The target is the UPF0223 protein NtB2_00910 from Bacillota.

Target sequence: MKEHYSYPLDLSWTTDEMSTVVSFFNQVEKFYEDRVQKADFLDSYRAFKTVVPSKMQEKQLGREFESASGYSLYRAVQEVTKSERASVQFSK

Starting nanobody (VHH), numbered sequentially along the chain: AVQLQASGGGFVQPGGSLRLSCAASGFIDGLNIMGWFRQAPGKEREFVSYIYWSDGRTYYEDSVKGRFTISRDNSKNTVYLQMNSLRAEDTATYYCAAIVEDRSRNLAILYWGQGTQVTVSS

The predicted pose of the binder on its target:
């Protein structure tokens, strides 16, 4: 577990947009380190996609986030989306 | 890397005051913003306040305006949050944050460390 956190952000975002992205990254970390509510996670992802609608930009942020944290955004979204449970955590 | 050392949390009654502080150290070339996020149980982490390092501009989340004041000491790379007129809804873990530019990757990197607990209860 990391002693500190580093999140890639874009300085062109407004304060609200940065908060939205930070909240999503925090949900991803919680999925890997503890557990998340499926509804909360997906709401934060949906909000994240309004800030980062480009698939290319999302993949770039995902690479930077995974380089810093070791956590894959893609896998987290995929697993939470597929789950039929209200509370979801990383397995394996 | 950047290290953030936060302090000043505690228990306080409604209407009371607390002062948080956070010092940044390490590779802080390109320091752009320092500030505070908070997260209450069962809620998303939300922005509270921040200050631009170059010119001292400040921003506040609407629910804290007029009650919280952010300030800085440039010589110590330290930010302070004076929290007055505290309410039960201010109860949360408060996280210090620093945003540092990484021009080589055309990115800004948010750093934050462990939180400090603020509990407002009668």
């Amino acid at each position: 577990m990391k002693e500190h956190y580093s999140y890639p952000l874009d300085l062109s975002w407004t304060t609200d947009e940065m908060s939205t992205v930070v909240s999503f990254f925090n949900q991803v970390e919680k999925f890997y380190e503890d557990r998340v509510q499926k509804a909360d996670f997906l709401d934060s992802y949906r909000a994240f996609k309004t800030v980062v609608p480009s698939k290319m930009q999302e993949k770039q942020l995902g690479r930077e986030f995974e380089s810093a944290s070791g956590y894959s955004l893609y896998r987290a979204v995929q697993e939470v989306t597929k789950s039929e449970r209200a509370s979801v955590q990383f397995s394996k | 890397a950047v290290q953030l050392q936060a302090s000043g949390g505690g228990f306080v009654q409604p209407g009371g005051s607390l002062r948080l502080s956070c010092a940044a150290s390490g590779f802080i070339d390109g320091l752009n913003i320092m500030g505070w996020f908070r997260q209450a149980p069962g809620k998303e982490r939300e922005f509270v306040s921040y200050i631009y390092w170059s010119d001292g501009r400040t921003y506040y989340e609407d629910s804290v305006k007029g009650r919280f004041t952010i300030s800085r000491d440039n010589s110590k790379n330290t930010v302070y949050l004076q929290m007055n007129s505290l309410r039960a809804e201010d109860t949360a873990t408060y996280y210090c944050a620093a945003i540092v530019e990484d021009r080589s990757r055309n990115l800004a990197i948010l750093y934050w460390g462990q939180g400090t607990q603020v509990t407002v209860s009668s």

All structures described here, and every gain, loss or lack of change, were computed rather than measured.

## Variant 1: L107K

L107K put a lysine into CDR3. The starting design had no reliable pose, so L107 had no assignable contacts. The predicted effect was negative. The variant could not be placed reliably either, leaving no structural explanation, and the start remained the reference.

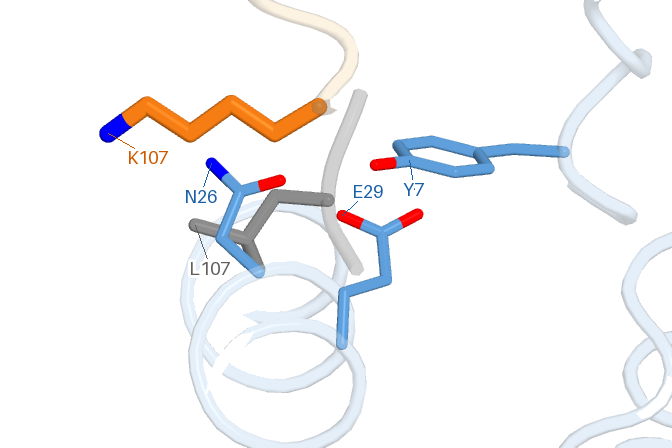
L107K near target Y7, N26 and E29, with the old binder overlaid on the new pose, the old side chain gray, the new one orange and target residues blue. These views use one predicted model apiece and draw its polar contacts as dashes; the text follows the consensus of the predictions, so the two can differ.

## Variant 2: I109L

I109L moved the side-chain branch of another CDR3 residue whose contacts were undefined. The calculation favored it, and it became the reference. A pose now emerged, with L109 grazing target S6, Y7 and P8, although such light contact hardly explained the gain.

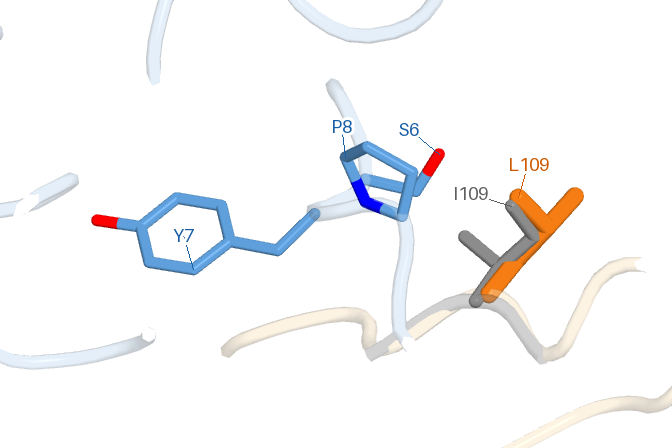
I109L beside target S6, Y7 and P8.

## Variant 3: N32Q

In CDR1, N32Q lengthened an amide side chain that just reached target L11. The predicted effect was essentially neutral, and the mutation was not kept. Q32 rested more fully against L11, probably through its extra methylene, but to no clear benefit.

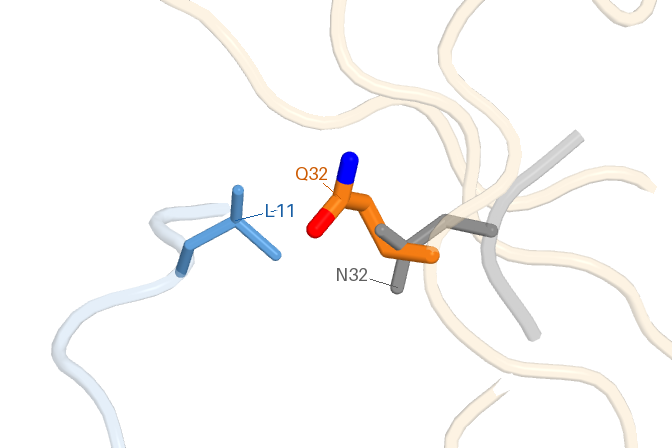
N32Q next to target L11.

## Variant 4: N32Q+S104A

N32Q+S104A paired the same CDR1 mutation with removal of a CDR3 hydroxyl. N32 brushed target L11, while S104 had no consistent target partner. The predicted effect was positive, and both were carried forward. Q32 still only brushed L11, and A104 made no lasting contact. Since N32Q alone had been neutral, the gain presumably came from S104A or the pairing, but the contacts did not show how.

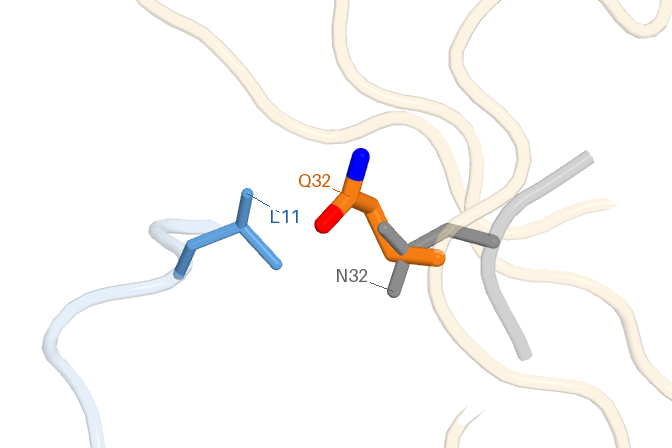
The N32Q mutation of this pair, with target L11.

## Variant 5: L109I

L109I restored isoleucine in CDR3, where leucine lay loosely against target S6, Y7 and P8. This was favored and became the reference. I109 packed against P8, binder I99 gained target L9, and binder R105 gained contact with target E64 and a backbone hydrogen bond to Q60. Binder E44 lost its hydrogen bond to target Q27, and binder L110 its packing against target Y7.

A β-branched residue may suit an extended segment beside the target strand. However, leucine had been preferred before N32Q+S104A, so any advantage seemed to depend on the background.

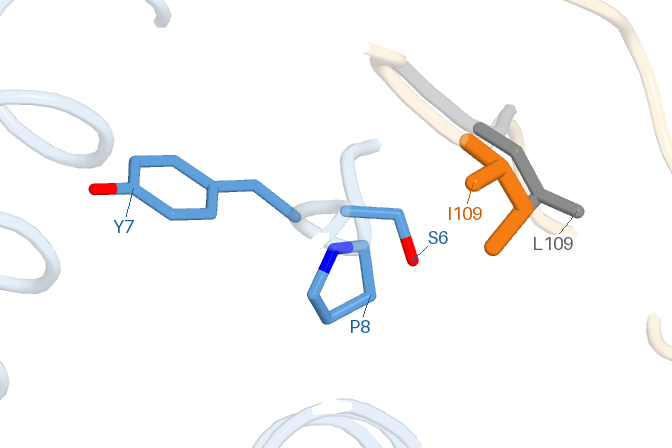
L109I alongside target S6, Y7 and P8.

## Variant 6: L107T

L107T placed a shorter, polar residue where the CDR3 leucine leaned on Q60 and E64 of a target helix. The calculation strongly disfavored it, and the pose became uncertain. Leucine probably covered the aliphatic parts of those side chains, a nonpolar role that would also fit the earlier result with lysine.

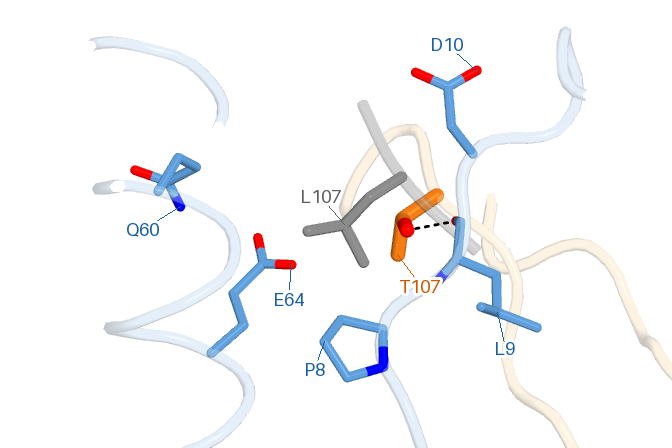
L107T with target P8, L9, D10, Q60 and E64.

## Variant 7: A108L

A108L enlarged a CDR3 alanine that touched target L11 and shared a backbone hydrogen bond with target L9. Its predicted effect was strongly negative. No dependable pose remained, suggesting that leucine was hard to accommodate where the two backbones met.

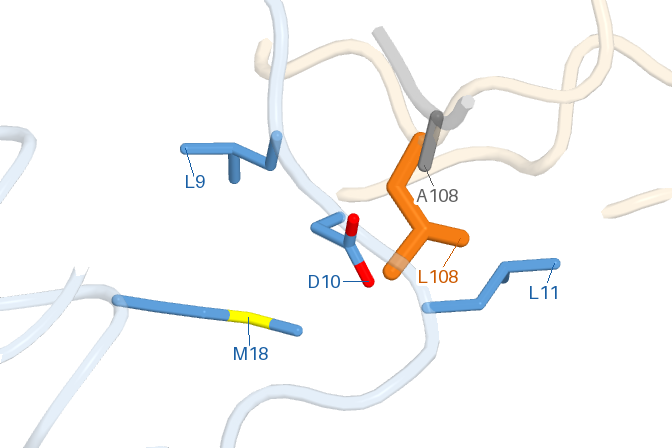
A108L among target L9, D10, L11 and M18.

## Variant 8: W53I

W53I replaced a CDR2 tryptophan that had no persistent contact with the target. The calculation favored the mutation, and it joined the reference. I53 had no such contact either, so the effect was probably indirect. Binder R45 gained packing against target H4, while binder E44 approached the like-charged target D40. Hydrogen bonds from binder Y50 and R105 to target T15 and Q60, respectively, disappeared. These mixed changes offered no clear explanation.

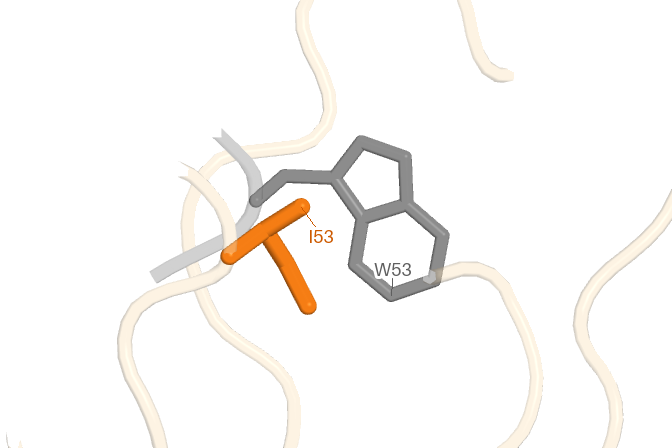
W53I, with no target residue near enough to draw.

## Variant 9: L110I

L110I altered a CDR3 leucine that lay against target L9 and hydrogen-bonded, backbone to backbone, with target Y7. It was heavily disfavored, and the binder could no longer be placed with confidence. As the two side chains are equal in size, shape was the likely cause: branching nearer the backbone may have disturbed the packing or the pairing.

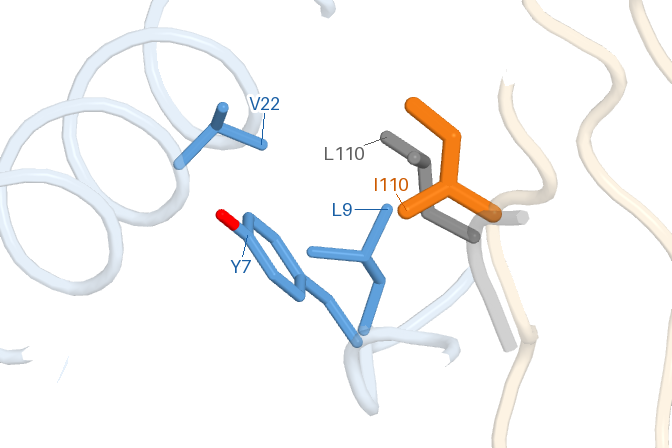
L110I near target Y7, L9 and V22.

## Variant 10: A108L

A108L was next made in the reference carrying W53I, where A108 contacted target L9 and L11 and bonded to the L9 backbone. Again the predicted effect was strongly negative. This time a pose survived, with L108 keeping those contacts and adding target D10. However, binder Q32, R45 and Y59 lost their packing against target L11, H4 and T15, respectively. The extra bulk seemed to gain local contact at the expense of the wider fit.

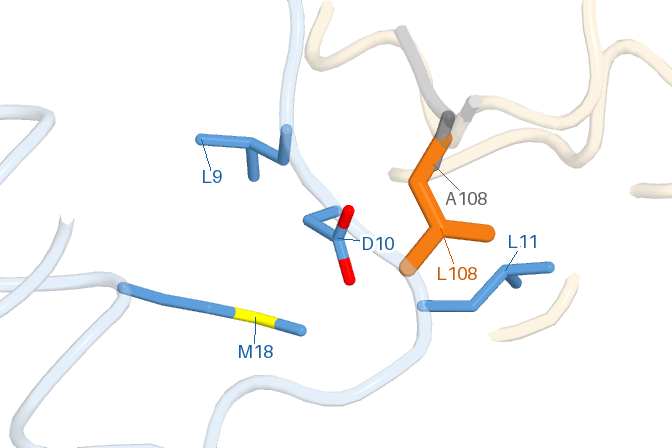
A108L with target L9, D10, L11 and M18.

## Variant 11: I109E

I109E introduced a carboxylate where the CDR3 isoleucine sat against target P8. The calculation disfavored it by a wide margin and gave no trustworthy pose. The nonpolar proline ring probably suited isoleucine or leucine much better than a charge that is costly to strip of water.

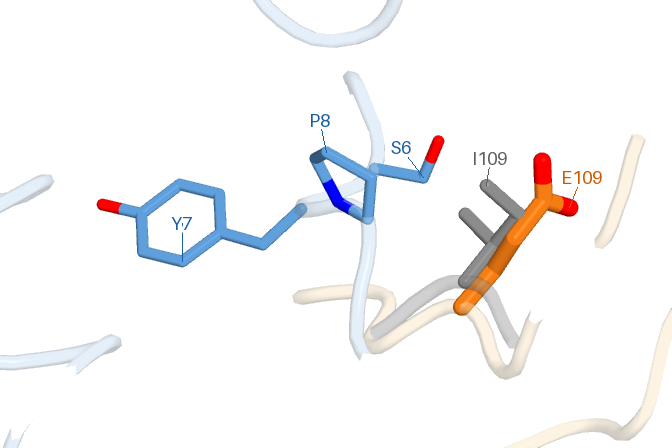
I109E beside target S6, Y7 and P8.

## Variant 12: Y111Q

Y111Q exchanged the CDR3 tyrosine resting on target S6 for a flexible amide. A large negative effect was predicted. Q111 only skimmed S6, and the pose shifted. Binder R45 traded its hydrogen bond to target H4 for a salt bridge with target E29, and binder F37 left target V22. Binder Y50 and L110 regained interactions with target T15 and Y7, and binder E44 moved away from target D40, but these changes did not compensate. The ring may have helped set the binder's orientation.

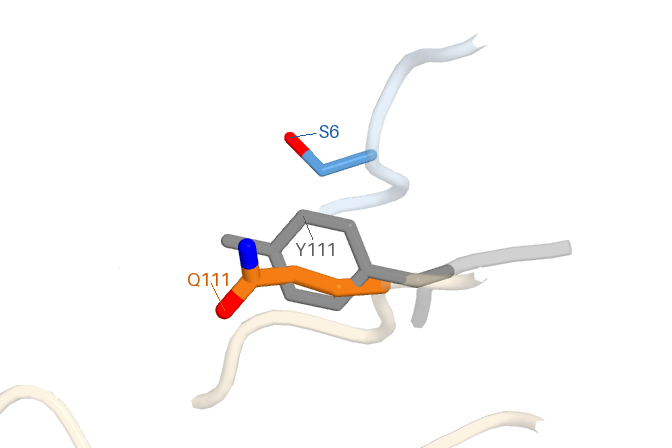
Y111Q next to target S6.

## Variant 13: I33V

I33V trimmed a carbon from the CDR1 residue contacting target M18. The predicted effect was negative. V33 no longer reached the target consistently, and binder Q32 and Y59 lost their packing against target L11 and T15. Isoleucine's length probably mattered more than the accompanying separation of binder E44 from target D40.

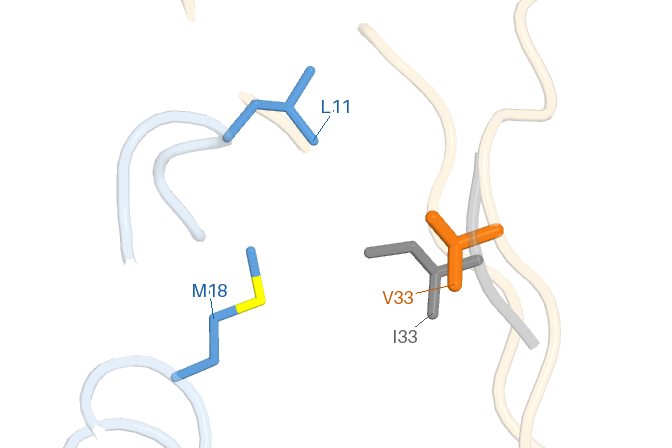
I33V near target L11 and M18.

## Variant 14: E101W

E101W put an indole in place of a CDR3 glutamate lying against target L11. It was strongly disfavored, with no well-defined pose. Although L11 is hydrophobic, tryptophan may have been too bulky, or the loop may have needed a polar residue here.

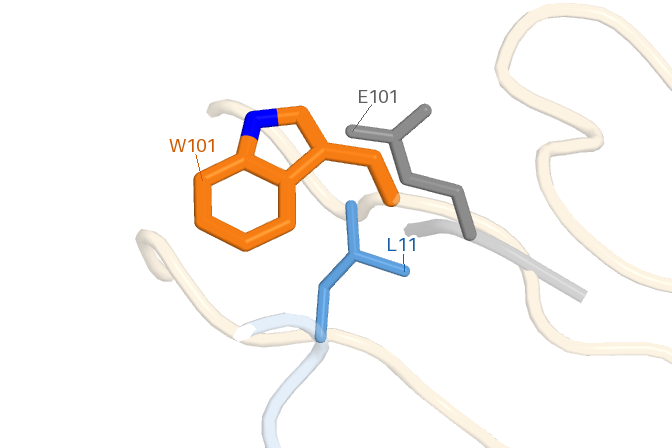
E101W beside target L11.

## Variant 15: I99V

I99V shortened a CDR3 side chain packed against target L9. The predicted effect was sharply negative. V99 made only glancing contact with target L9 and L11, and binder Q114 lost target M1. The missing carbon likely loosened a close hydrophobic fit.

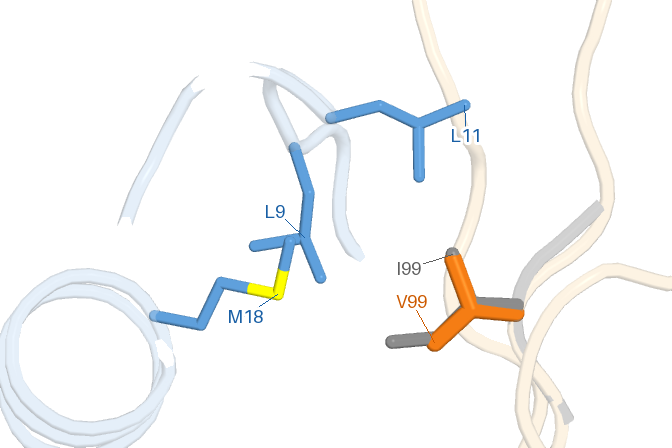
I99V with target L9, L11 and M18.

## Variant 16: R105S

R105S removed a CDR3 arginine that lay along target E64 and formed a salt bridge with it. The calculation disfavored it. S105 made a backbone hydrogen bond to target Q60, binder L107 gained target L61, and binder E44 drew away from target D40. These apparently did not offset losing the salt bridge and the contact of binder Y59 with target T15.

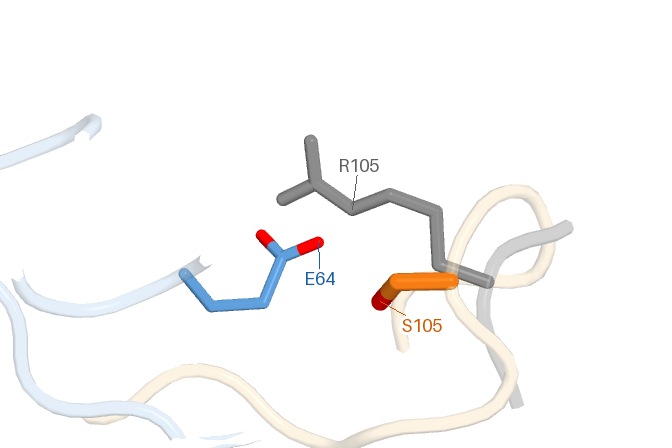
R105S next to target E64.

## The final design and the target's preferences

The best design was variant 8, carrying N32Q+W53I+S104A. The calculation strongly favored it over the start, although its predicted interface was only moderately confident.

Final sequence: AVQLQASGGGFVQPGGSLRLSCAASGFIDGLQIMGWFRQAPGKEREFVSYIYISDGRTYYEDSVKGRFTISRDNSKNTVYLQMNSLRAEDTATYYCAAIVEDRARNLAILYWGQGTQVTVSS

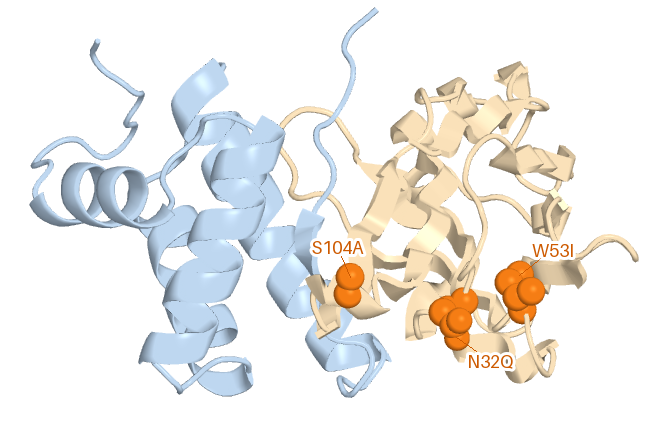
The final complex, with the target pale blue, the binder pale orange and side chains that differ from the start as orange spheres.

The predictions favored a CDR3 running along the target's Y7–L9 strand, with backbone hydrogen bonds from binder A108 and L110. Side-chain preferences there were narrow: a small alanine at 108, a nonpolar residue at 109, leucine at 110 and tyrosine at 111. Binder I99 and I33 supplied the reach to target L9 and M18, while nonpolar L107 and positive R105 suited the helix at target E64.

Binder F37, F47, Y50, Y59 and W112 added aromatic contacts around target T15 and V22, but were never varied. Of the retained mutations, only Q32 touched the target consistently, so positions outside the interface mattered too.

The calculations argued against bulk at binder positions 101 and 108, polar or charged replacements at 107 and 109, valine at 33 or 99, isoleucine at 110, and loss of the ring at 111 or the arginine at 105.